# Nanobody variants against a Thermodesulfobium MBL fold metallo-hydrolase

The target is an MBL fold metallo-hydrolase from Thermodesulfobium.

Target sequence: MEIKTFSVGIFAANCYIVEFDNKGVAIIDPGDEEDKISKELDGKNLKWILLTHGHADHIMGVNSLKNKYNPKVIASIKEKEIIENPELNLSKQFGFSYRVSADLYVQEGIINLDDYRVQILETPGHTPGSVIYIIENYMFTGDTLFKDSIGRTDLPGGDKISMKKTLEKLYKIETDYTVLPGHGPSTSLKYEQKNNPYFFLDL

Starting nanobody, numbered sequentially along the chain: QVQLQESGGGLVQAGGSLRLSCAASGSVTSNDPMGWYRQAPGKQREFVAISRLELTLYAGSVKGRFTISRDNAKNTVYLQMNSLEPEDTAVYYCNVDMYTPDYWGQGTQVTVSA

Computed backbone of the complex, before any changes:
């Protein structure tokens, strides 16, 4: 499994292109710049789009990629209202109306993309339907956990109490993962459990 | 760690122009989104314009009238405001969106008289 990272759009959201050994591709959070993403897909089979949450800067490439490649779009059932509503996904406040529908709505548990296991953790706080995807040793945390920080909880649908519970859940994970966040550099879960002040501060 | 110093606000007649500037200190680079929001009395803060690298984005209400520009050597963003209308009256806030944390200036008042 190979992963390519692109910082896309005005808000510098991380888009992850995951190529599986069978040449199937999943994209996590195609936030913008579909033509840049498409160049990386040359000769590859884009089969899935996985959304960590529904804010505009993580979803604005979805519809173009759907039209071009017809992948299955996957999102949490608890994020459905946000991805479908330009006011809730914050696209309207930036002067445009963008909305997305998922083809498969998921919840906490395990799904399979062909033979590849994807674990889904529900991690509310930044948004009500924020999720983390775990594939092999990689943890795609969206805007929940960053290197040395966490996602803000003061936007519509954000909730400090939910984020505190989410952090307690993440703190209890014993397996180390490479953390691939929605913004900024990669890190590891063990590093963040030890060093990230938000695991020890009251929110 | 990041400080934002705004200038250029004031009183202007409708149809007039103003240029706002915001100098950022600290570890800000051209890869960090930087721009302007505004808040009129009794209203929520709203997006105006933002710049990152070669990208710009404008609120619909200001597109074609306002221009954001950036001097990366000085870590300074500018907002050229032309064809000002009374509805543009607000406190204008500079923002650097480093996603954790956001940094905000103290704001500069722009008043557009009829």
């Amino acid at each position: 499994m190979e992963i390519k990272t692109f910082s896309v759009g005005i808000f510098a959201a991380n888009c992850y292109i995951v190529e599986f050994d069978n040449k199937g591709v999943a994209i996590i959070d195609p936030g913008d710049e579909e033509d840049k993403i498409s160049k990386e897909l040359d000769g590859k089979n884009l089969k899935w789009i996985l959304l960590t949450h529904g804010h505009a800067d993580h979803i604005m490439g979805v519809n173009s990629l759907k039209n071009k490649y017809n992948p299955k779009v996957i999102a949490s059932i608890k994020e459905k209202e946000i991805i479908e509503n330009p006011e809730l996904n914050l696209s309207k406040q930036f002067g445009f109306s963008y909305r997305v529908s998922a083809d498969l709505y998921v919840q906490e548990g395990i799904i399979n993309l062909d033979d590849y296991r994807v674990q889904i953790l529900e991690t509310p706080g930044h948004t009500p339907g924020s999720v983390i995807y775990i594939i092999e040793n990689y943890m795609f945390t969206g805007d929940t956990l960053f290197k040395d920080s966490i996602g803000r909880t003061d936007l519509p649908g954000g909730d400090k109490i939910s984020m505190k519970k989410t952090l307690e859940k993440l703190y209890k994970i014993e397996t180390d993962y490479t953390v691939l966040p929605g913004h900024g550099p990669s890190t590891s879960l063990k590093y963040e459990q030890k060093n990230n002040p938000y695991f020890f501060l009251d929110l | 760690q990041v400080q934002l110093q705004e200038s250029g606000g004031g009183l202007v007649q409708a149809g007039g122009s103003l240029r706002l500037s915001c100098a950022a200190s600290g570890s800000v680079t051209s890869n960090d989104p930087m721009g302007w929001y505004r808040q009129a009395p009794g209203k929520q803060r709203e997006f105006v314009a933002i710049s990152r690298l070669e990208l710009t984005l404008y609120a619909g209400s200001v597109k074609g009238r306002f221009t954001i520009s950036r001097d990366n050597a000085k870590n300074t963003v500018y907002l050229q405001m032309n064809s000002l209308e009374p509805e543009d009256t607000a406190v204008y806030y500079c923002n650097v969106d480093m996603y954790t944390p956001d940094y905000w200036g103290q704001g500069t008042q722009v008043t557009v008289s009829a």

However plausible they look, all structures and binding effects here are computed predictions, not measurements.

1. Y99R replaces a tyrosine in the binder's CDR3 that lies against target F146, H183 and G184. Here's the takeaway for Y99R: predicted binding deteriorates, and the starting design stays. Of those three partners, the arginine keeps only H183. A flexible, charged chain probably covers this patch less well than a flat ring does.

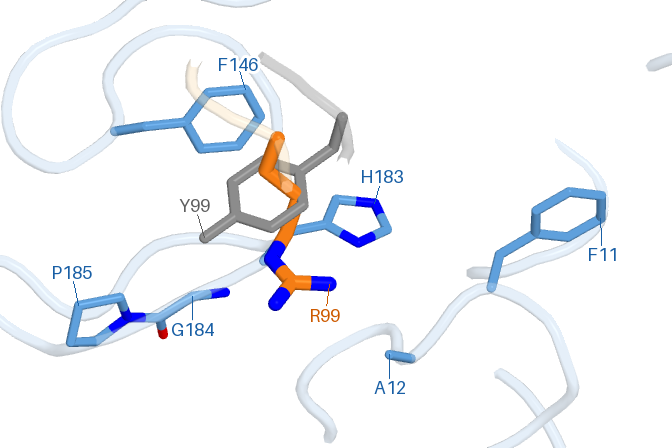
Y99R near target F146, H183 and G184, with the old side chain in gray, the new one in orange and target residues in blue. In every panel, a dashed line is a polar contact in that particular model; some don't hold up in repeat predictions, and the text doesn't count them.

2. Y58R changes a CDR2 tyrosine that only grazes target F94. With Y58R, the binder is predicted to hold the target less tightly, so the swap is dropped. The arginine finds no lasting partner, and binder T100 loses its hydrogen bond to target S149. The effect may be indirect, since the contacts at position 58 explain little.

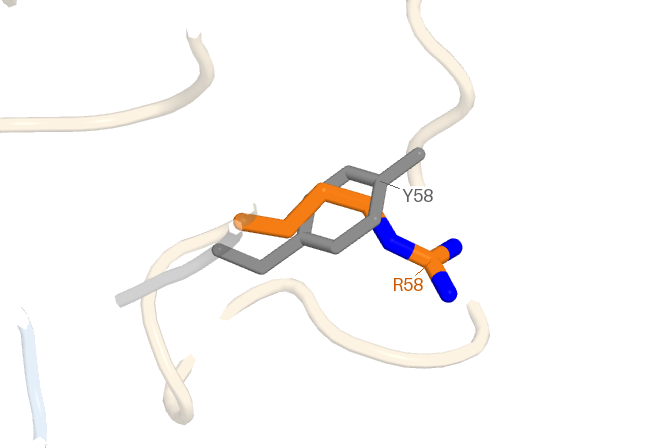
Y58R, with no target residue close enough to be drawn.

3. D97L/P101G makes two swaps in CDR3, where D97 just brushes target F11 and P101 has no consistent contact. For this variant, the modelled interface binds better, and it becomes the best design so far. L97 now packs against F11, while G101 stays off the target. Binder Y99 gains target P185, and binder T100 loses both its hydrogen bond and its packing with target S149. Trading a charge for a hydrophobic side chain beside a phenylalanine is a likely benefit, but the glycine may also reshape the loop, and neither swap is tested alone.

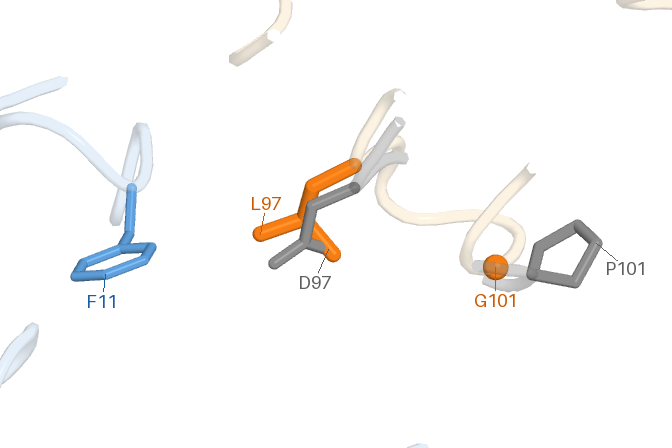
D97L/P101G, shown with target F11.

4. L55K puts a lysine in place of a CDR2 leucine that rests on target G9 and I10. The takeaway for L55K is that computed binding deteriorates relative to the best design so far, and leucine stays. The lysine keeps both contacts and adds a salt bridge to target E33, while binder Y99 loses target P185. The new charge pair apparently does not make up for removing a branched, hydrophobic side chain from beside I10.

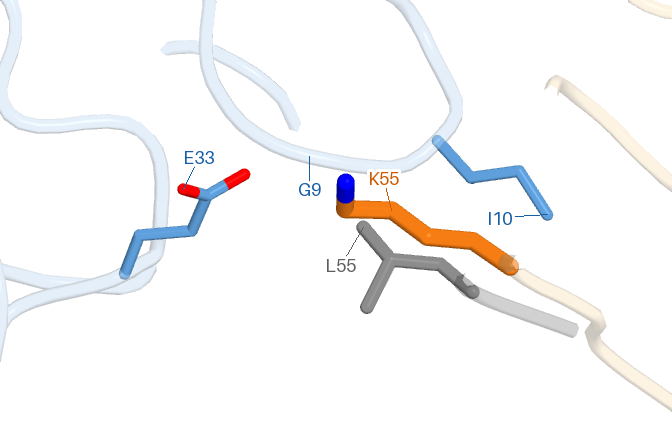
L55K beside target G9, I10 and E33.

5. Y99W enlarges the CDR3 ring that now covers target F146, H183, G184 and P185. With Y99W, the binder is expected to bind about as tightly, and the best design so far keeps its tyrosine. Tryptophan retains all four contacts and adds a hydrogen bond to the backbone of target K147. This suggests that either ring covers the patch adequately and that the extra bond brings little net gain.

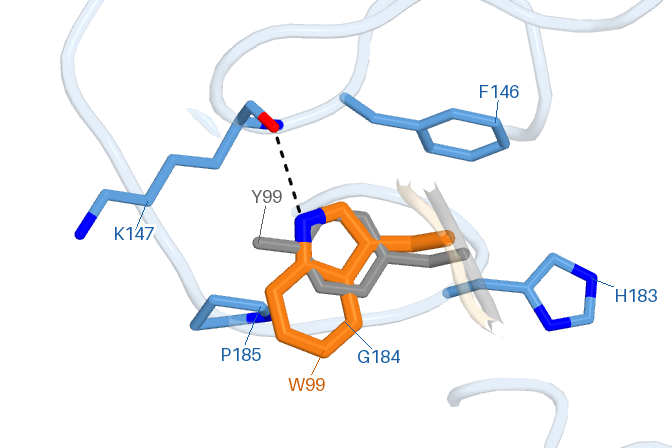
Y99W with target F146, K147, H183, G184 and P185.

6. L55Y/L57F makes two CDR2 leucines aromatic. L55 sits on target G9 and I10, and L57 on target F94 and F96. For this variant, the interface is predicted to bind far worse, and both leucines stay. The binder cannot be placed reliably on the target, so there are no new contacts to interpret. The rings may be too bulky for these sites, though either swap or both could be responsible.

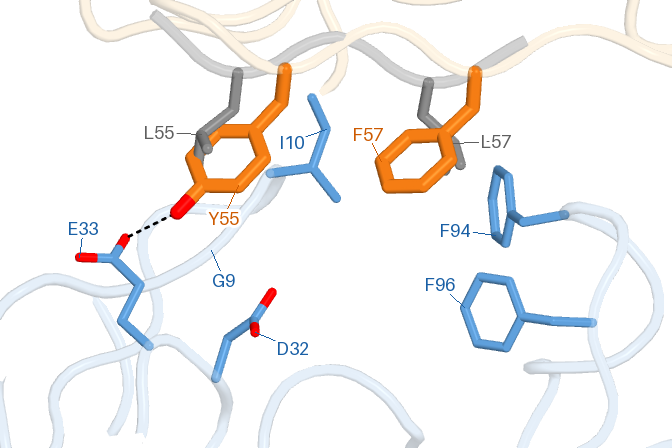
L55Y/L57F near target G9, I10, F94 and F96.

7. R52V shortens a CDR2 arginine that hydrogen-bonds to target S7 and the backbone of G9 while lying against I10 and A12. Here's the takeaway for R52V: predicted binding deteriorates sharply, and the swap is discarded. No dependable binding arrangement emerges. Valine has neither the reach nor the hydrogen-bond donors of arginine, so it probably leaves this target loop without an anchor.

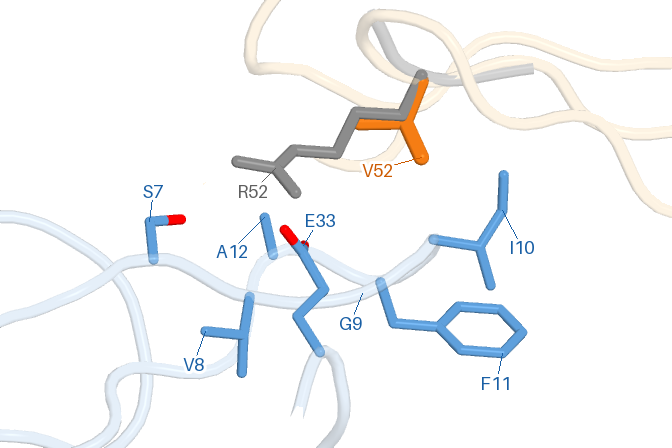
R52V laid onto the earlier design's pose, with target S7 through A12 and E33.

8. Y99Q puts a polar amide in place of the CDR3 ring on target F146, H183, G184 and P185. With Y99Q, the modelled binder holds the target much less tightly, so tyrosine stays. Glutamine makes a hydrogen bond to the backbone of target K147 but gives up all four packing contacts. Tryptophan reaches the same backbone without that loss, which points to packing as the main contribution of this position.

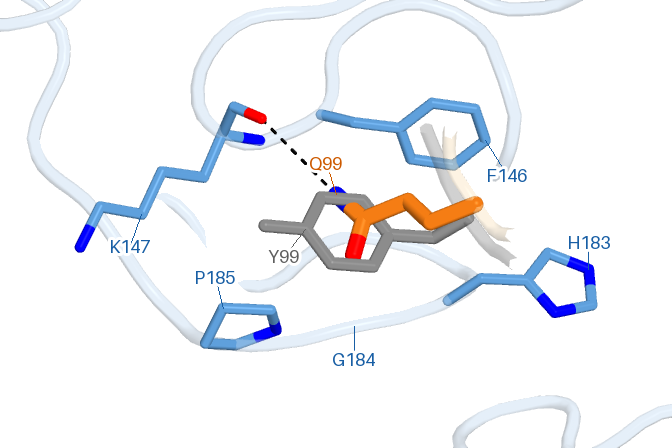
Y99Q among target F146, K147, H183, G184 and P185.

9. L55S trims the CDR2 leucine on target G9 and I10 to a small polar residue. For the L55S variant, the computed interface binds far worse, and the swap is not kept. Serine only skims I10. Elsewhere, binder I50 loses its packing on target F11, and binder Y99 loses target P185. Lysine preserves the local packing and costs less, so position 55 seems to need enough aliphatic length to help seat the binder.

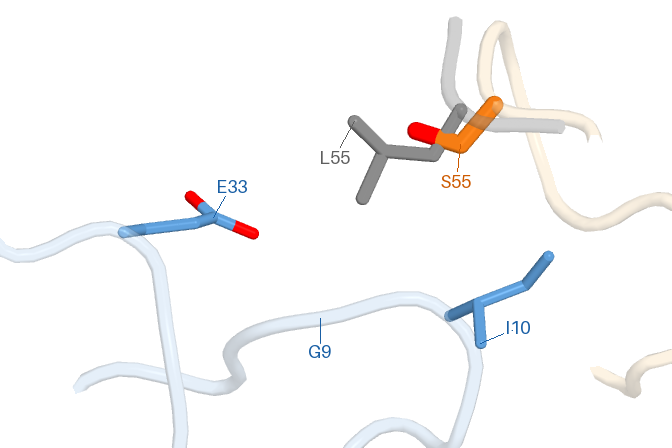
L55S beside target G9, I10 and E33.

10. R52Y puts an aromatic ring where the CDR2 arginine engages target S7, G9, I10 and A12. The takeaway for R52Y is a steep fall in predicted binding, and arginine stays. The binder's placement is too uncertain to assign contacts. Size alone appears insufficient here, as a rigid ring with one hydroxyl probably cannot reproduce arginine's several hydrogen bonds.

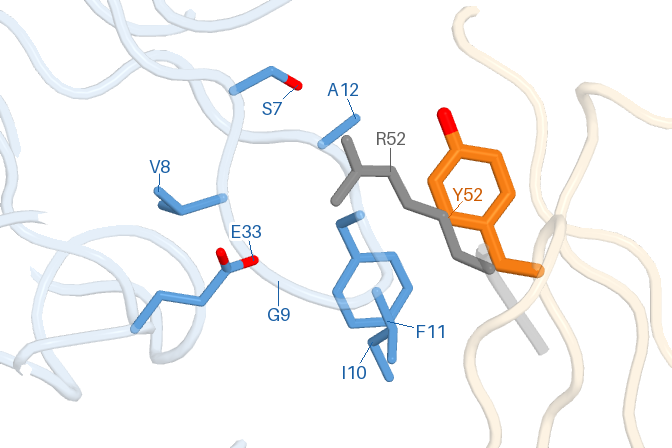
R52Y with target S7 through A12 and E33.

11. Y99V replaces the CDR3 tyrosine on target F146, H183, G184 and P185 with a small hydrophobic residue. With Y99V, the binder is predicted to bind much less tightly, and the swap is dropped. Valine still meets F146 and H183 but no longer packs against G184 or P185. Together with the other swaps at this position, that suggests the patch needs the breadth of an aromatic ring as well as a nonpolar surface.

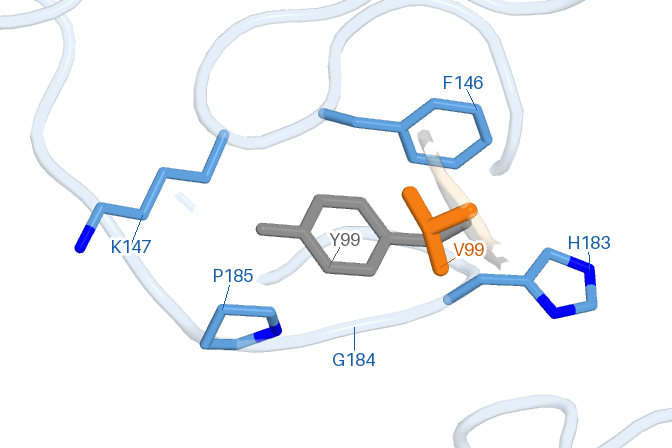
Y99V near target F146, K147, H183, G184 and P185.

12. P33I changes a CDR1 proline that leans on target F11. For the P33I variant, the modelled interface binds better, and the swap joins D97L/P101G in the best design so far. Isoleucine also packs against F11, and binder R52 gains a hydrogen bond to the backbone of target I10. Some packing is lost: binder L55 with target G9, binder L57 with target F96, and binder Y99 with target P185. A better fit around F11 and the new backbone bond plausibly outweigh those losses.

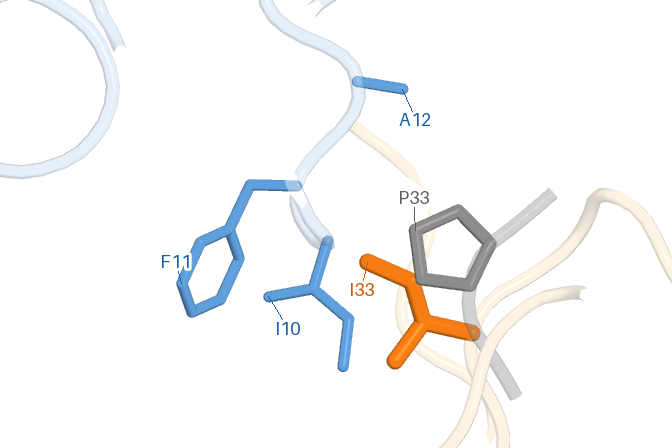
P33I beside target I10, F11 and A12.

13. M98R replaces a CDR3 methionine that has no persistent contact with the target. Here's the takeaway for M98R: predicted binding improves, and the swap is carried into the best design so far. The arginine makes only glancing contact with target R152, which has the same charge, so the contacts do not explain the gain. An effect on the loop's shape or solvent exposure is possible.

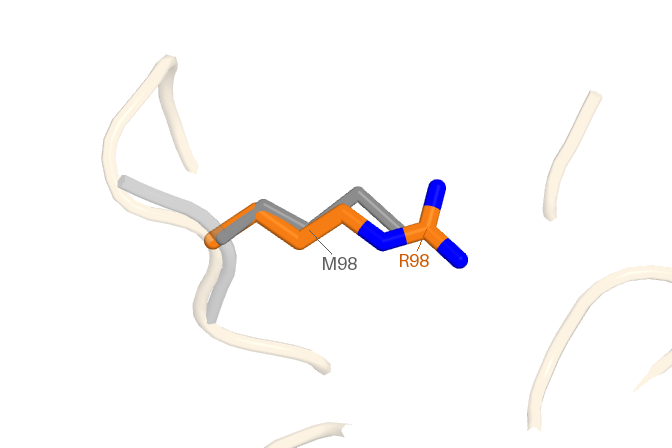
M98R, with no target residue near enough to be drawn.

14. R52W replaces the CDR2 arginine, which at this stage hydrogen-bonds to the backbone of target G9 and I10 and packs against I10 and A12. With R52W, the binder is expected to hold the target far less tightly, so arginine stays. The variant yields no trustworthy model of the complex. Tryptophan's bulky ring and single donor probably cannot match the way arginine fits along this stretch of backbone.

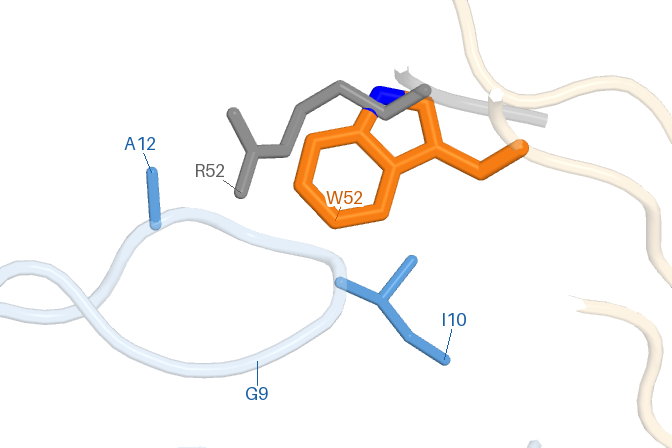
R52W with target G9, I10 and A12.

15. T100E adds a negative charge in CDR3, where threonine lightly touches target F146, S149, I150 and R152. For the T100E variant, the computed interface binds worse, and threonine stays. Glutamate only brushes S149, I150 and R152, with no salt bridge, and binder Y99 loses its packing on target G184. The longer, charged side chain may disturb the neighboring tyrosine without gaining a firm partner of its own.

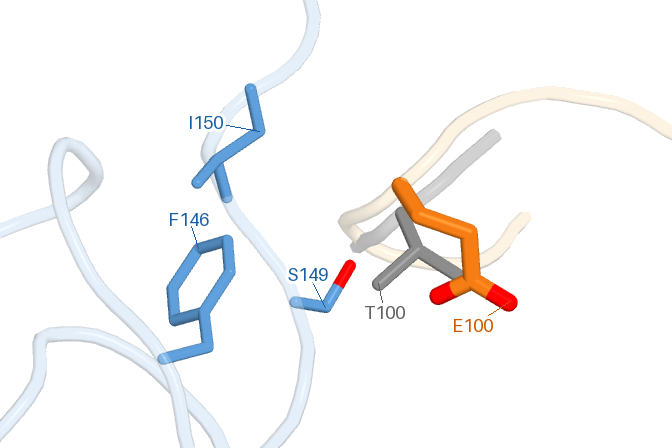
T100E near target F146, S149 and I150.

16. L57T/D102N changes the CDR2 leucine that rests on target F94 and the CDR3 aspartate that forms a salt bridge with target R152. The takeaway for L57T/D102N is that predicted binding deteriorates greatly, and neither swap is kept. The binder has no well-defined position on the target. Threonine offers less hydrophobic surface and asparagine cannot form the salt bridge, so both may contribute, but their effects cannot be separated.

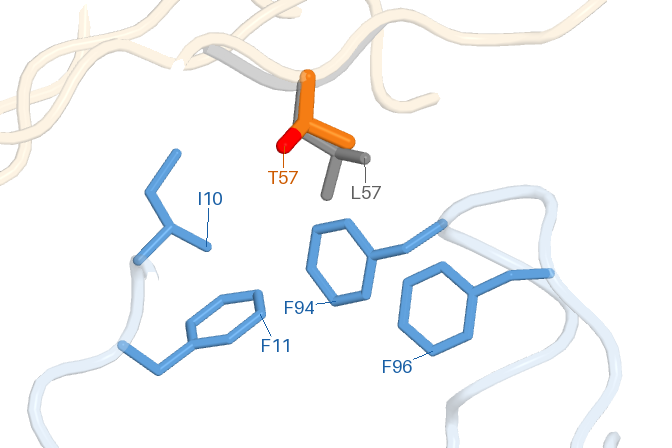
L57T in the variant laid onto the earlier design's pose, with target I10, F11, F94 and F96.

The best design overall is variant 13, which carries P33I/D97L/M98R/P101G. It is predicted to bind far better than the starting nanobody, and its interface is modelled with confidence.

Final sequence: QVQLQESGGGLVQAGGSLRLSCAASGSVTSNDIMGWYRQAPGKQREFVAISRLELTLYAGSVKGRFTISRDNAKNTVYLQMNSLEPEDTAVYYCNVLRYTGDYWGQGTQVTVSA

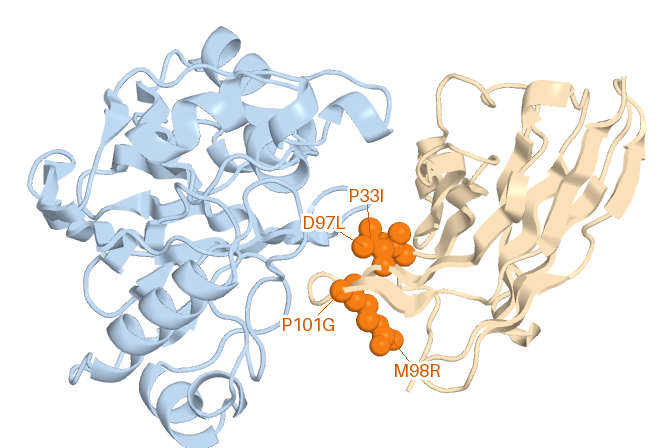
The whole final complex, with the target in pale blue, the binder in pale orange and the side chains that differ from the start as orange spheres.

Against this target, the predictions favor aliphatic side chains around target I10 and F11, supplied by binder I33, I50, L55 and L97, with binder R52 hydrogen-bonding to the backbone of the same loop. They also favor a broad aromatic ring, tyrosine or tryptophan, at binder position 99 over target F146, H183 and G184. Binder F47 and L57 cover target F94, and binder D102 pairs with target R152, although none of the three is tested alone. Binder L97 and G101 are favored as a pair, and R98 for reasons the contacts leave open.

On the binder, the predictions argue against valine or aromatic rings at 52, non-aromatic side chains at 99, serine or lysine at 55, arginine at 58 and glutamate at 100. They also disfavor the pairs L55Y/L57F and L57T/D102N. At positions 55 and 99, they favor keeping well-fitted hydrophobic packing over trading it for a new salt bridge or hydrogen bond.